A binder for this site faced a problem of mixed chemistry: it had to cover hydrophobic side chains on two helices while accommodating the charged groups and exposed backbone around them. The target was a DUF2218 domain-containing protein from Alphaproteobacteria, and the binder was a nanobody. All the structures and shifts in binding here came from computation, not measurement.

The target sequence was: MYSKSVNYKFTSFTSAKIAAGHCTEYLSRHVVKLEMTSLTITVSKESEVSISANFDDISNLKKFDGLVSSLVSELRDAFDFKENNKSSVCVFNYQKETTVDTVKLN

The starting nanobody was: EVQLVESGGGLVQPGRSLTLSCAASGFTISTYVLGWYRQAPGKQRELVAAIWYGATVYADSVKGRFTISRDNAKNSIYLQMNSLRPEDTALYYCARENYRPSGGPTVWGQGTQVTVSS

Residues are numbered sequentially along each chain, without an antibody scheme. Mutations were always in the binder, and the partners they touched were always in the target. At the outset, the binder's CDR2 loop lay against the target helices carrying Ile18 and Ala78, while CDR3 ran past target Phe79 and Asp80. Each round began from the best design so far, the parent sequence.

Round one tried Ala55Asp/Arg100Phe. Ala55, in CDR2, had rested against target Ile18, Gly21 and His22, and Arg100, in CDR3, against Asp77, Ala78 and Phe79. The pair was predicted to impair binding severely. No reliable complex emerged, so the cause was uncertain, although a carboxylate pressed against a helix may have been costly to desolvate.

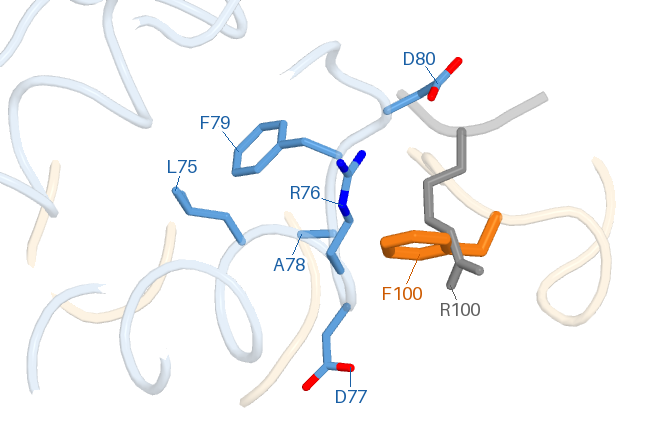
Arg100Phe is overlaid on the parent's pose beside target residues Leu75 to Asp80, with the old side chain gray, the new one orange and the target blue. Dashes in these pictures mark polar contacts in a single prediction; the text follows the consensus of the predictions, so the two can differ.

Round two brought Tyr53Ser/Thr56Ser/Tyr99Trp/Arg100Phe. Tyr53 had touched target His22, and Thr56 had no regular partner. Tyr99 had met Ser15 and Phe79 and shared a backbone hydrogen bond with Asp80, while Arg100 lay along Asp77 to Phe79. This variant was far inferior by the score. It could not be placed with confidence, and blame could not be divided among the mutations.

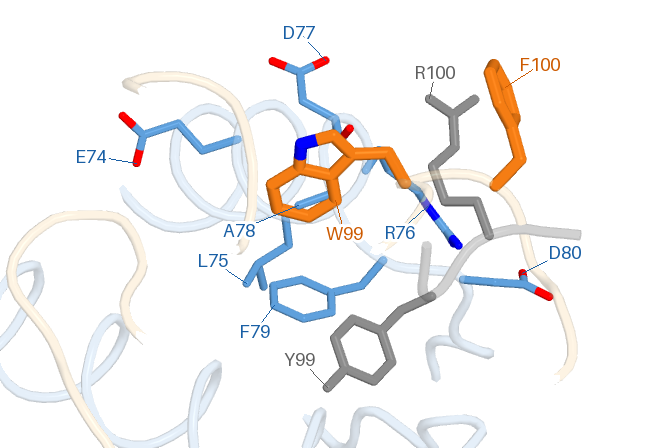
Tyr99Trp/Arg100Phe is overlaid on the parent's pose near target residues Glu74 to Asp80.

In round three came Ala50Leu/Trp52Ile/Tyr99Phe/Arg100Asn. Ala50 had grazed target Ile18, whereas Trp52 had bridged the helices, touching Ile18, His22, Glu74, Leu75, Ala78 and Phe79. Tyr99 and Arg100 had both leaned on Phe79. Affinity was expected to be greatly reduced, and no dependable binding geometry was found. Losing the broad aromatic bridge was one plausible cause among several.

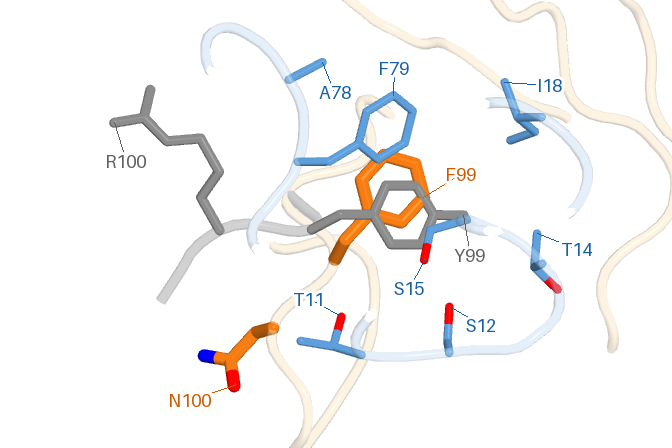
Tyr99Phe/Arg100Asn is overlaid on the parent's pose with target Thr11, Ser12, Thr14, Ser15, Ile18, Ala78 and Phe79.

Round four tested Val33Ala, at a CDR1 position that had touched target Phe79. The mutation was predicted to impair binding. Alanine kept no steady hold on the target, and the binder's framework residue Leu47 also lost target Thr14. A lone methyl group was probably too short to reach the phenyl ring.

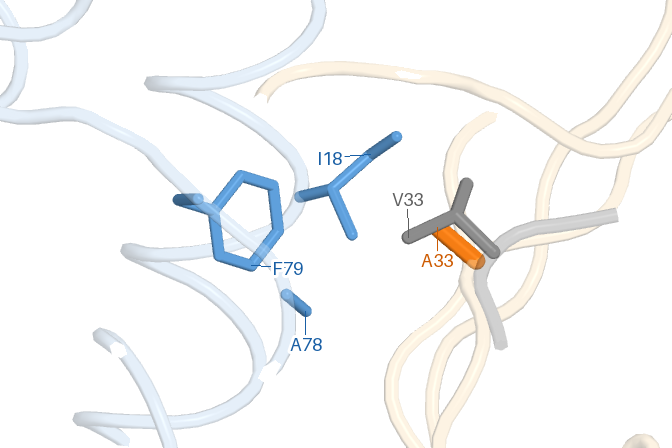
Val33Ala is shown with target Ile18, Ala78 and Phe79.

Round five tested Pro101Ser in CDR3, where proline had sat against target Asp80. The variant was superior by the score and became the parent sequence. Serine itself made no lasting contact, but binder Tyr99 gained target Ile18, while binder Lys63 left target Asn106. Proline restricts the backbone, so removing it may have let the loop settle more favorably.

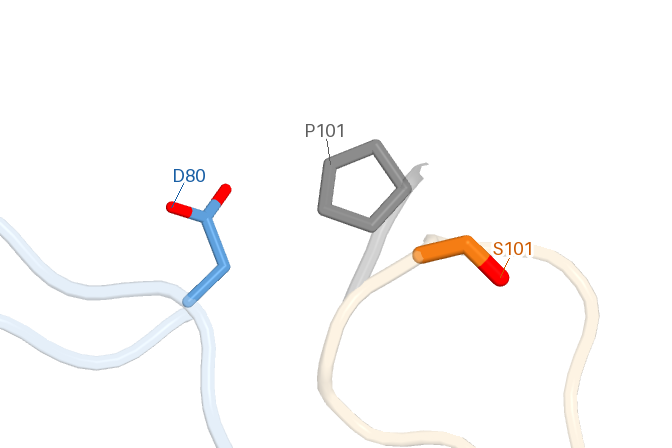
Pro101Ser is shown beside target Asp80.

Round six turned to Tyr99Leu/Arg100Tyr. Tyr99 had been touching target Ser15, Ile18 and Phe79 and bonding to the backbone of Asp80, with Arg100 against Ala78 and Phe79. The mutations were expected to reduce affinity sharply. With no trustworthy complex to inspect, the result only suggested that a tyrosine at one position could not stand in for its neighbor.

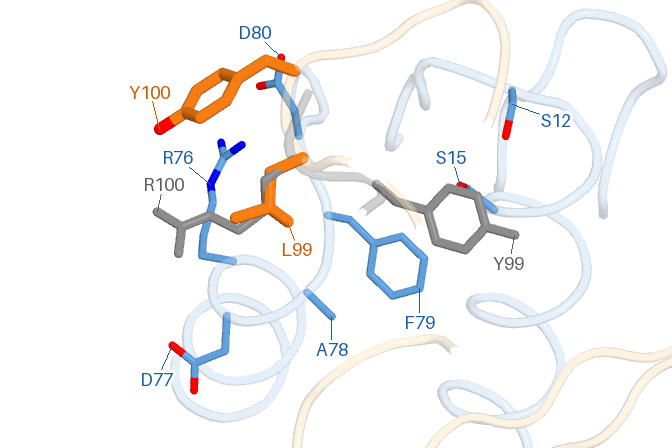
Tyr99Leu/Arg100Tyr appears with target Ser12, Ser15 and Arg76 to Asp80.

Gly54Tyr/Ala55Asn followed in round seven. In CDR2, Gly54 had brushed target Glu25, and Ala55 had met Ile18, Gly21 and His22. By the score, the variant was far inferior. Tyr54 still only skimmed Glu25. Asn55 kept Gly21 and His22 and hydrogen-bonded to the latter's backbone, but both it and binder Tyr99 lost Ile18. The new bond apparently could not repay the lost hydrophobic packing, or perhaps the loss of glycine's flexibility.

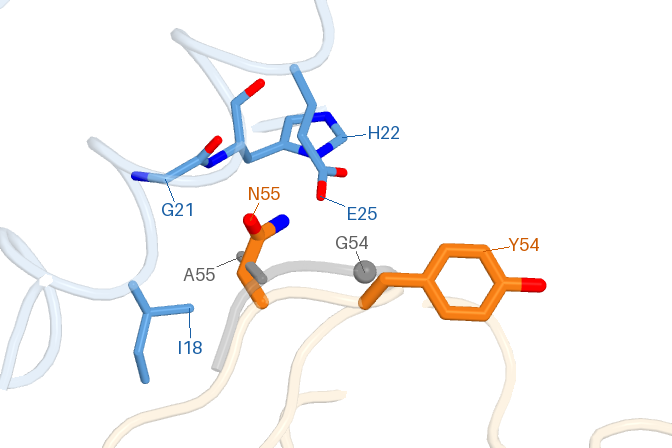
Gly54Tyr/Ala55Asn appears with target Ile18, Gly21, His22 and Glu25.

Round eight combined Tyr53Ser/Ala55Asn/Tyr99Trp/Arg100Phe. The two CDR2 residues had shared target His22 among their partners, and the two CDR3 residues had shared Phe79. Binding was predicted to be badly impaired. The nanobody found no convincing position, possibly because both loops had been disturbed at once.

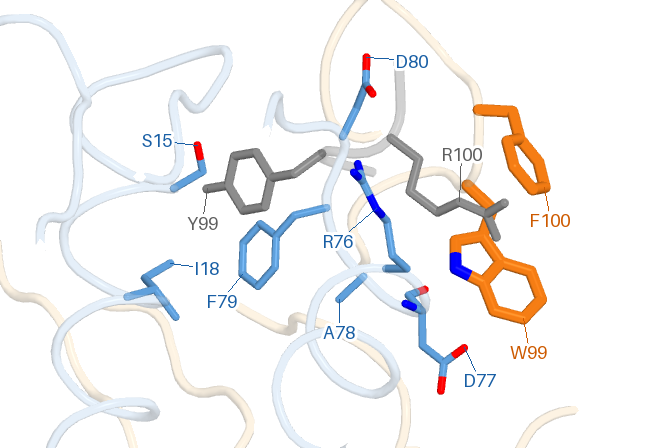
Tyr99Trp/Arg100Phe is overlaid on the parent's pose with target Ser15, Ile18 and Arg76 to Asp80.

Round nine introduced Leu34Met/Gly54Arg/Asn98Thr/Gly103Asp. Of the original residues, only Gly54 had even a light contact, with target Glu25. The variant was about level by the score and was not kept. Asp103 grazed target Ala78, binder Arg100 gained Asp80 and a hydrogen bond to the backbone of Asp77, and the backbone of binder Ser101 bonded to Asp80. However, Arg54 came close to target Arg29, and repulsion may have offset those gains.

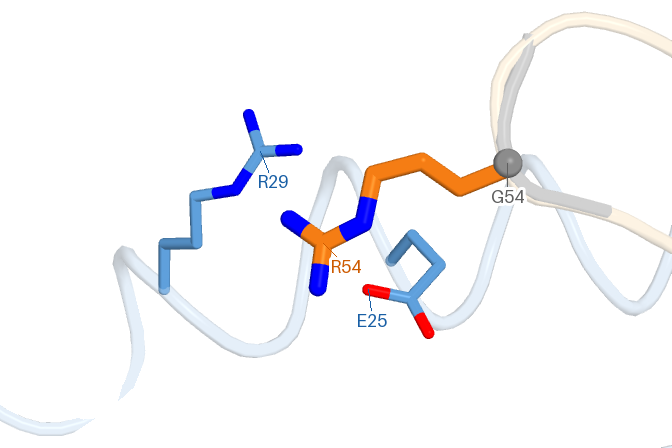
Gly54Arg is shown with target Glu25 and Arg29.

Round ten tried Val33Leu/Trp52Phe/Ala55Asp/Ser101Thr. Val33 had touched target Phe79, Trp52 had spanned both helices, Ala55 had sat over Gly21 and its neighbors, and Ser101 had lacked a steady partner. A large reduction in affinity was expected, and the complex could not be modelled reliably. Suspicion fell on Asp55, shared with round one, though it was never tested alone.

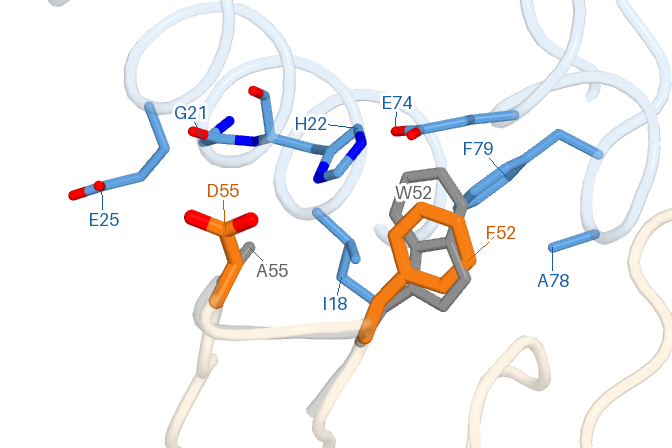
Trp52Phe/Ala55Asp is shown with target Ile18, Gly21, His22, Glu25, Glu74, Ala78 and Phe79.

Round eleven made the mutation Ser102Asp, at a CDR3 position with no consistent target contact. Predicted binding was essentially unchanged, and the parent sequence stayed. Asp102 found no partner either, presumably remaining in solvent. Binder Arg100 and Ser101 gained contacts with target Asp80, while binder Tyr99 lost Ile18.

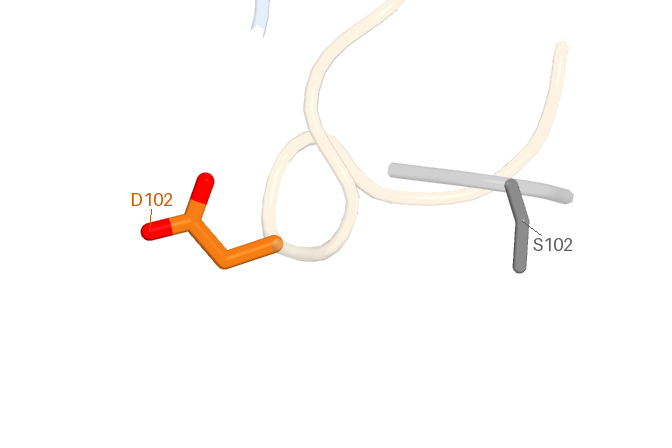
Ser102Asp is shown with the old binder overlaid on the new pose and no target residue near enough to draw.

Round twelve paired Trp52Phe/Tyr58Ser in CDR2. Trp52 had touched target Ile18, His22, Glu74, Leu75, Ala78 and Phe79, while Tyr58 had no regular partner. The pair was predicted to improve binding and was carried forward. Phe52 retained Ile18, His22, Ala78 and Phe79, and binder Tyr53 picked up Glu74. Binder Arg100 gained Asp80 and a bond to the Asp77 backbone, although binder Ala55 lost Ile18. The smaller ring may have preserved the bridge while letting its neighbors adjust, but Ser58, still away from the target, could have helped indirectly.

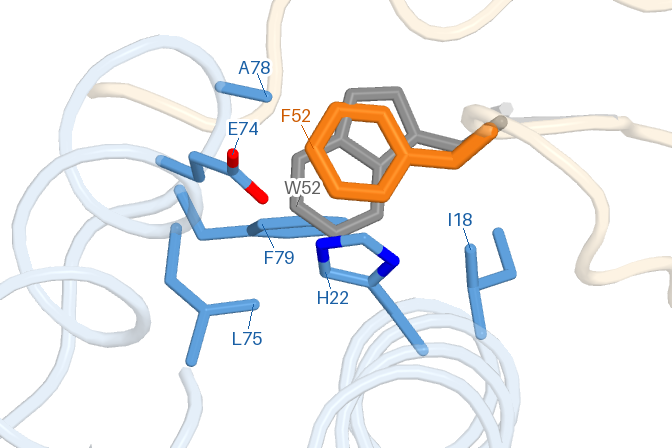
Trp52Phe appears among target Ile18, His22, Glu74, Leu75, Ala78 and Phe79.

Round thirteen examined Tyr99Ile, replacing a ring that had lain against target Ser15, Ile18 and Phe79. This single mutation was expected to reduce affinity greatly. Ile99 instead met Asp77, Ala78 and Phe79, and binder Arg100 lost its packing on the last two and its bond to Asp77. The short, branched side chain seemed unable to reach the helix bearing Ser15, and it probably displaced its neighbor as well.

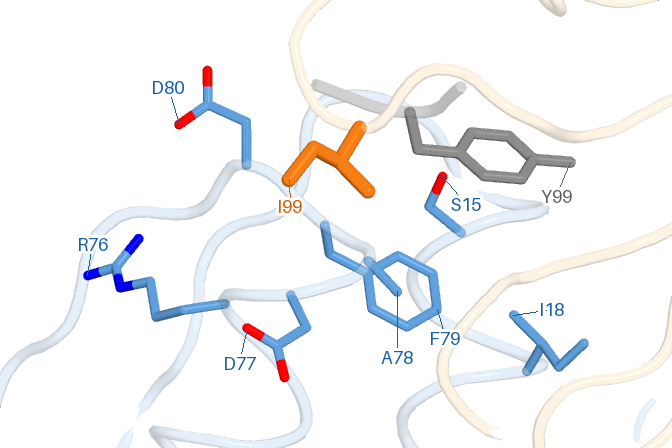
Tyr99Ile appears with target Ser15, Ile18 and Arg76 to Asp80.

Round fourteen brought Val33Leu/Leu34Phe/Glu97Asp/Ser102Asp. Only Val33 had held a steady contact, with target Phe79. Superior by the score, this variant became the parent sequence. Leu33 reached Ile18, Ala78 and Phe79, while the other new residues stayed off the target. Elsewhere in the binder, Ala55 regained Ile18, Asn98 met Ala78, and the Tyr99 backbone bonded to Thr11, whereas Phe52 gave up Ile18 and Arg100 gave up Ala78. Fuller packing by leucine would fit the alanine result in round four, but the credit could not be assigned to one mutation.

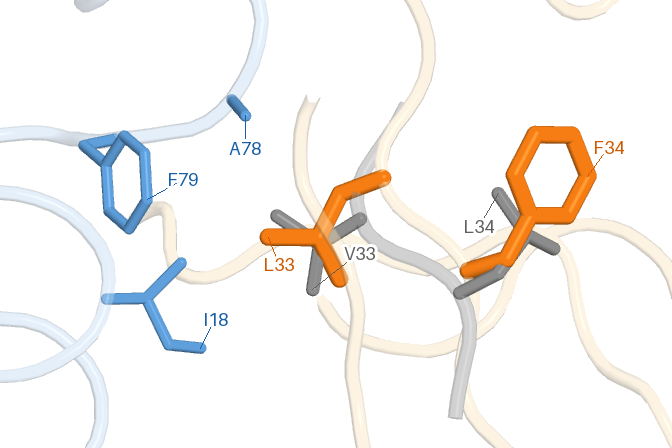
Val33Leu/Leu34Phe is shown with target Ile18, Ala78 and Phe79.

Round fifteen tested Thr56Ser, where the CDR2 threonine had no steady partner. Expected affinity stayed about the same, and the mutation was not retained. Serine also remained out of contact, suggesting that the missing methyl group mattered little. Binder Arg100 gained a backbone bond with target Ala78, while Leu33 lost target Ile18 and Tyr99 lost its bond to target Thr11.

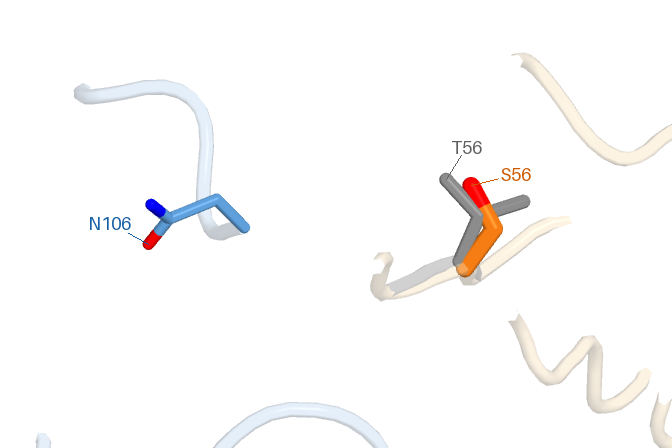
Thr56Ser is shown with target Asn106.

In round sixteen came Tyr53Ala/Asn98Asp. Tyr53 had rested on target His22 and Glu74, and Asn98 on Ala78. The pair was predicted to impair binding severely, and no credible complex resulted. Either removing the ring or bringing a negative charge toward target Asp77 and Asp80 could have been responsible.

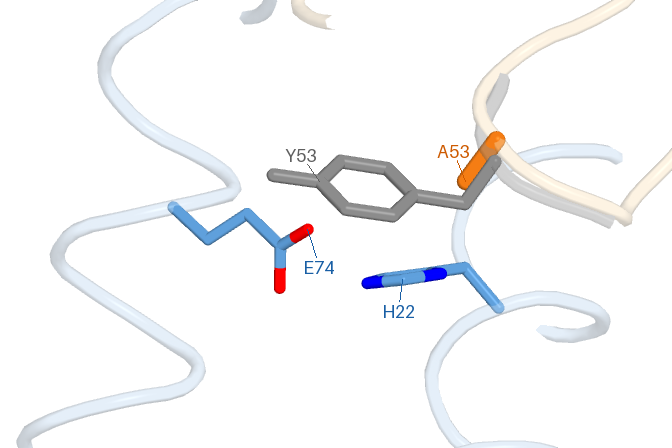
Tyr53Ala appears beside target His22 and Glu74.

Round seventeen tried Ala55His/Ser101Asn. Ala55 had touched target Ile18, Gly21 and His22, and in this parent sequence Ser101 had bonded to Asp80 through both backbone and side chain. The variant proved far inferior by the score. His55 lost His22 but made a backbone bond to Glu25, and Asn101 kept only the backbone bond to Asp80. Binder Leu33 and Val57 lost target Ile18 and Lys17, respectively. Crowding by histidine, loss of the serine hydroxyl, or both may have contributed.

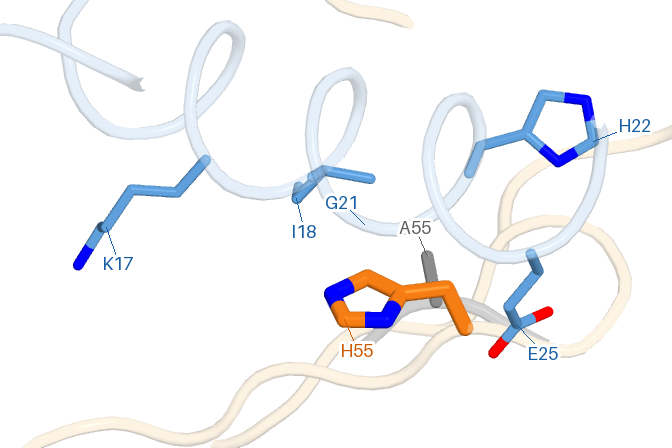
Ala55His appears with target Lys17, Ile18, Gly21, His22 and Glu25.

The best design overall was therefore that of round fourteen, carrying Val33Leu/Leu34Phe/Trp52Phe/Tyr58Ser/Glu97Asp/Pro101Ser/Ser102Asp. It was far superior to the start by the score, and its interface was predicted with confidence.

Its sequence was: EVQLVESGGGLVQPGRSLTLSCAASGFTISTYLFGWYRQAPGKQRELVAAIFYGATVSADSVKGRFTISRDNAKNSIYLQMNSLRPEDTALYYCARDNYRSDGGPTVWGQGTQVTVSS

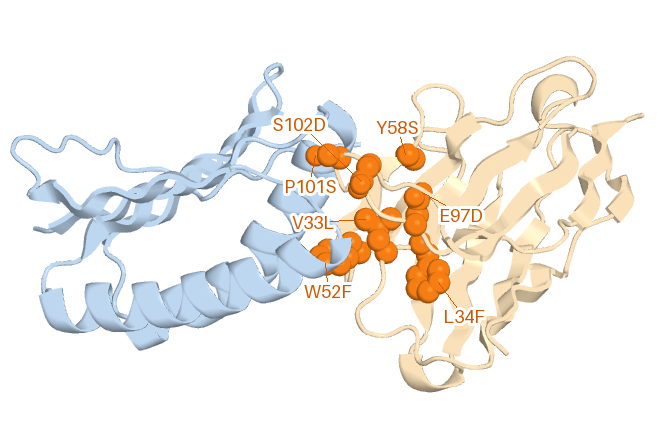
The whole final complex is shown with the target pale blue, the binder pale orange and the side chains that differ from the start as orange spheres.

What the predictions favored was close hydrophobic cover over target Ile18, Ala78 and Phe79. In the binder, that meant an aliphatic side chain larger than alanine at 33, with leucine in the best design, and aromatic rings at 52, 53 and 99. Phe52 and Tyr53 bridged the helices, and Tyr99, the ring with the most direct evidence behind it, reached from target Ser15 to Phe79. A small Ala55 fitted over target Gly21, with Val57 alongside on Lys17 and Ile18. At the acidic edge, the predictions favored binder Arg100 and Ser101, hydrogen-bonded to the target's Asp77 backbone and to Asp80.

They disfavored shrinking binder position 33 or putting isoleucine at 99. Every variant with a larger, polar residue at 55, or without Tyr53 or Arg100, was also far inferior by the score, although those mutations always came with others. A positive charge near target Arg29 deserved caution, and new hydrogen bonds appeared to be a poor trade when they came with a bulkier side chain against the helix.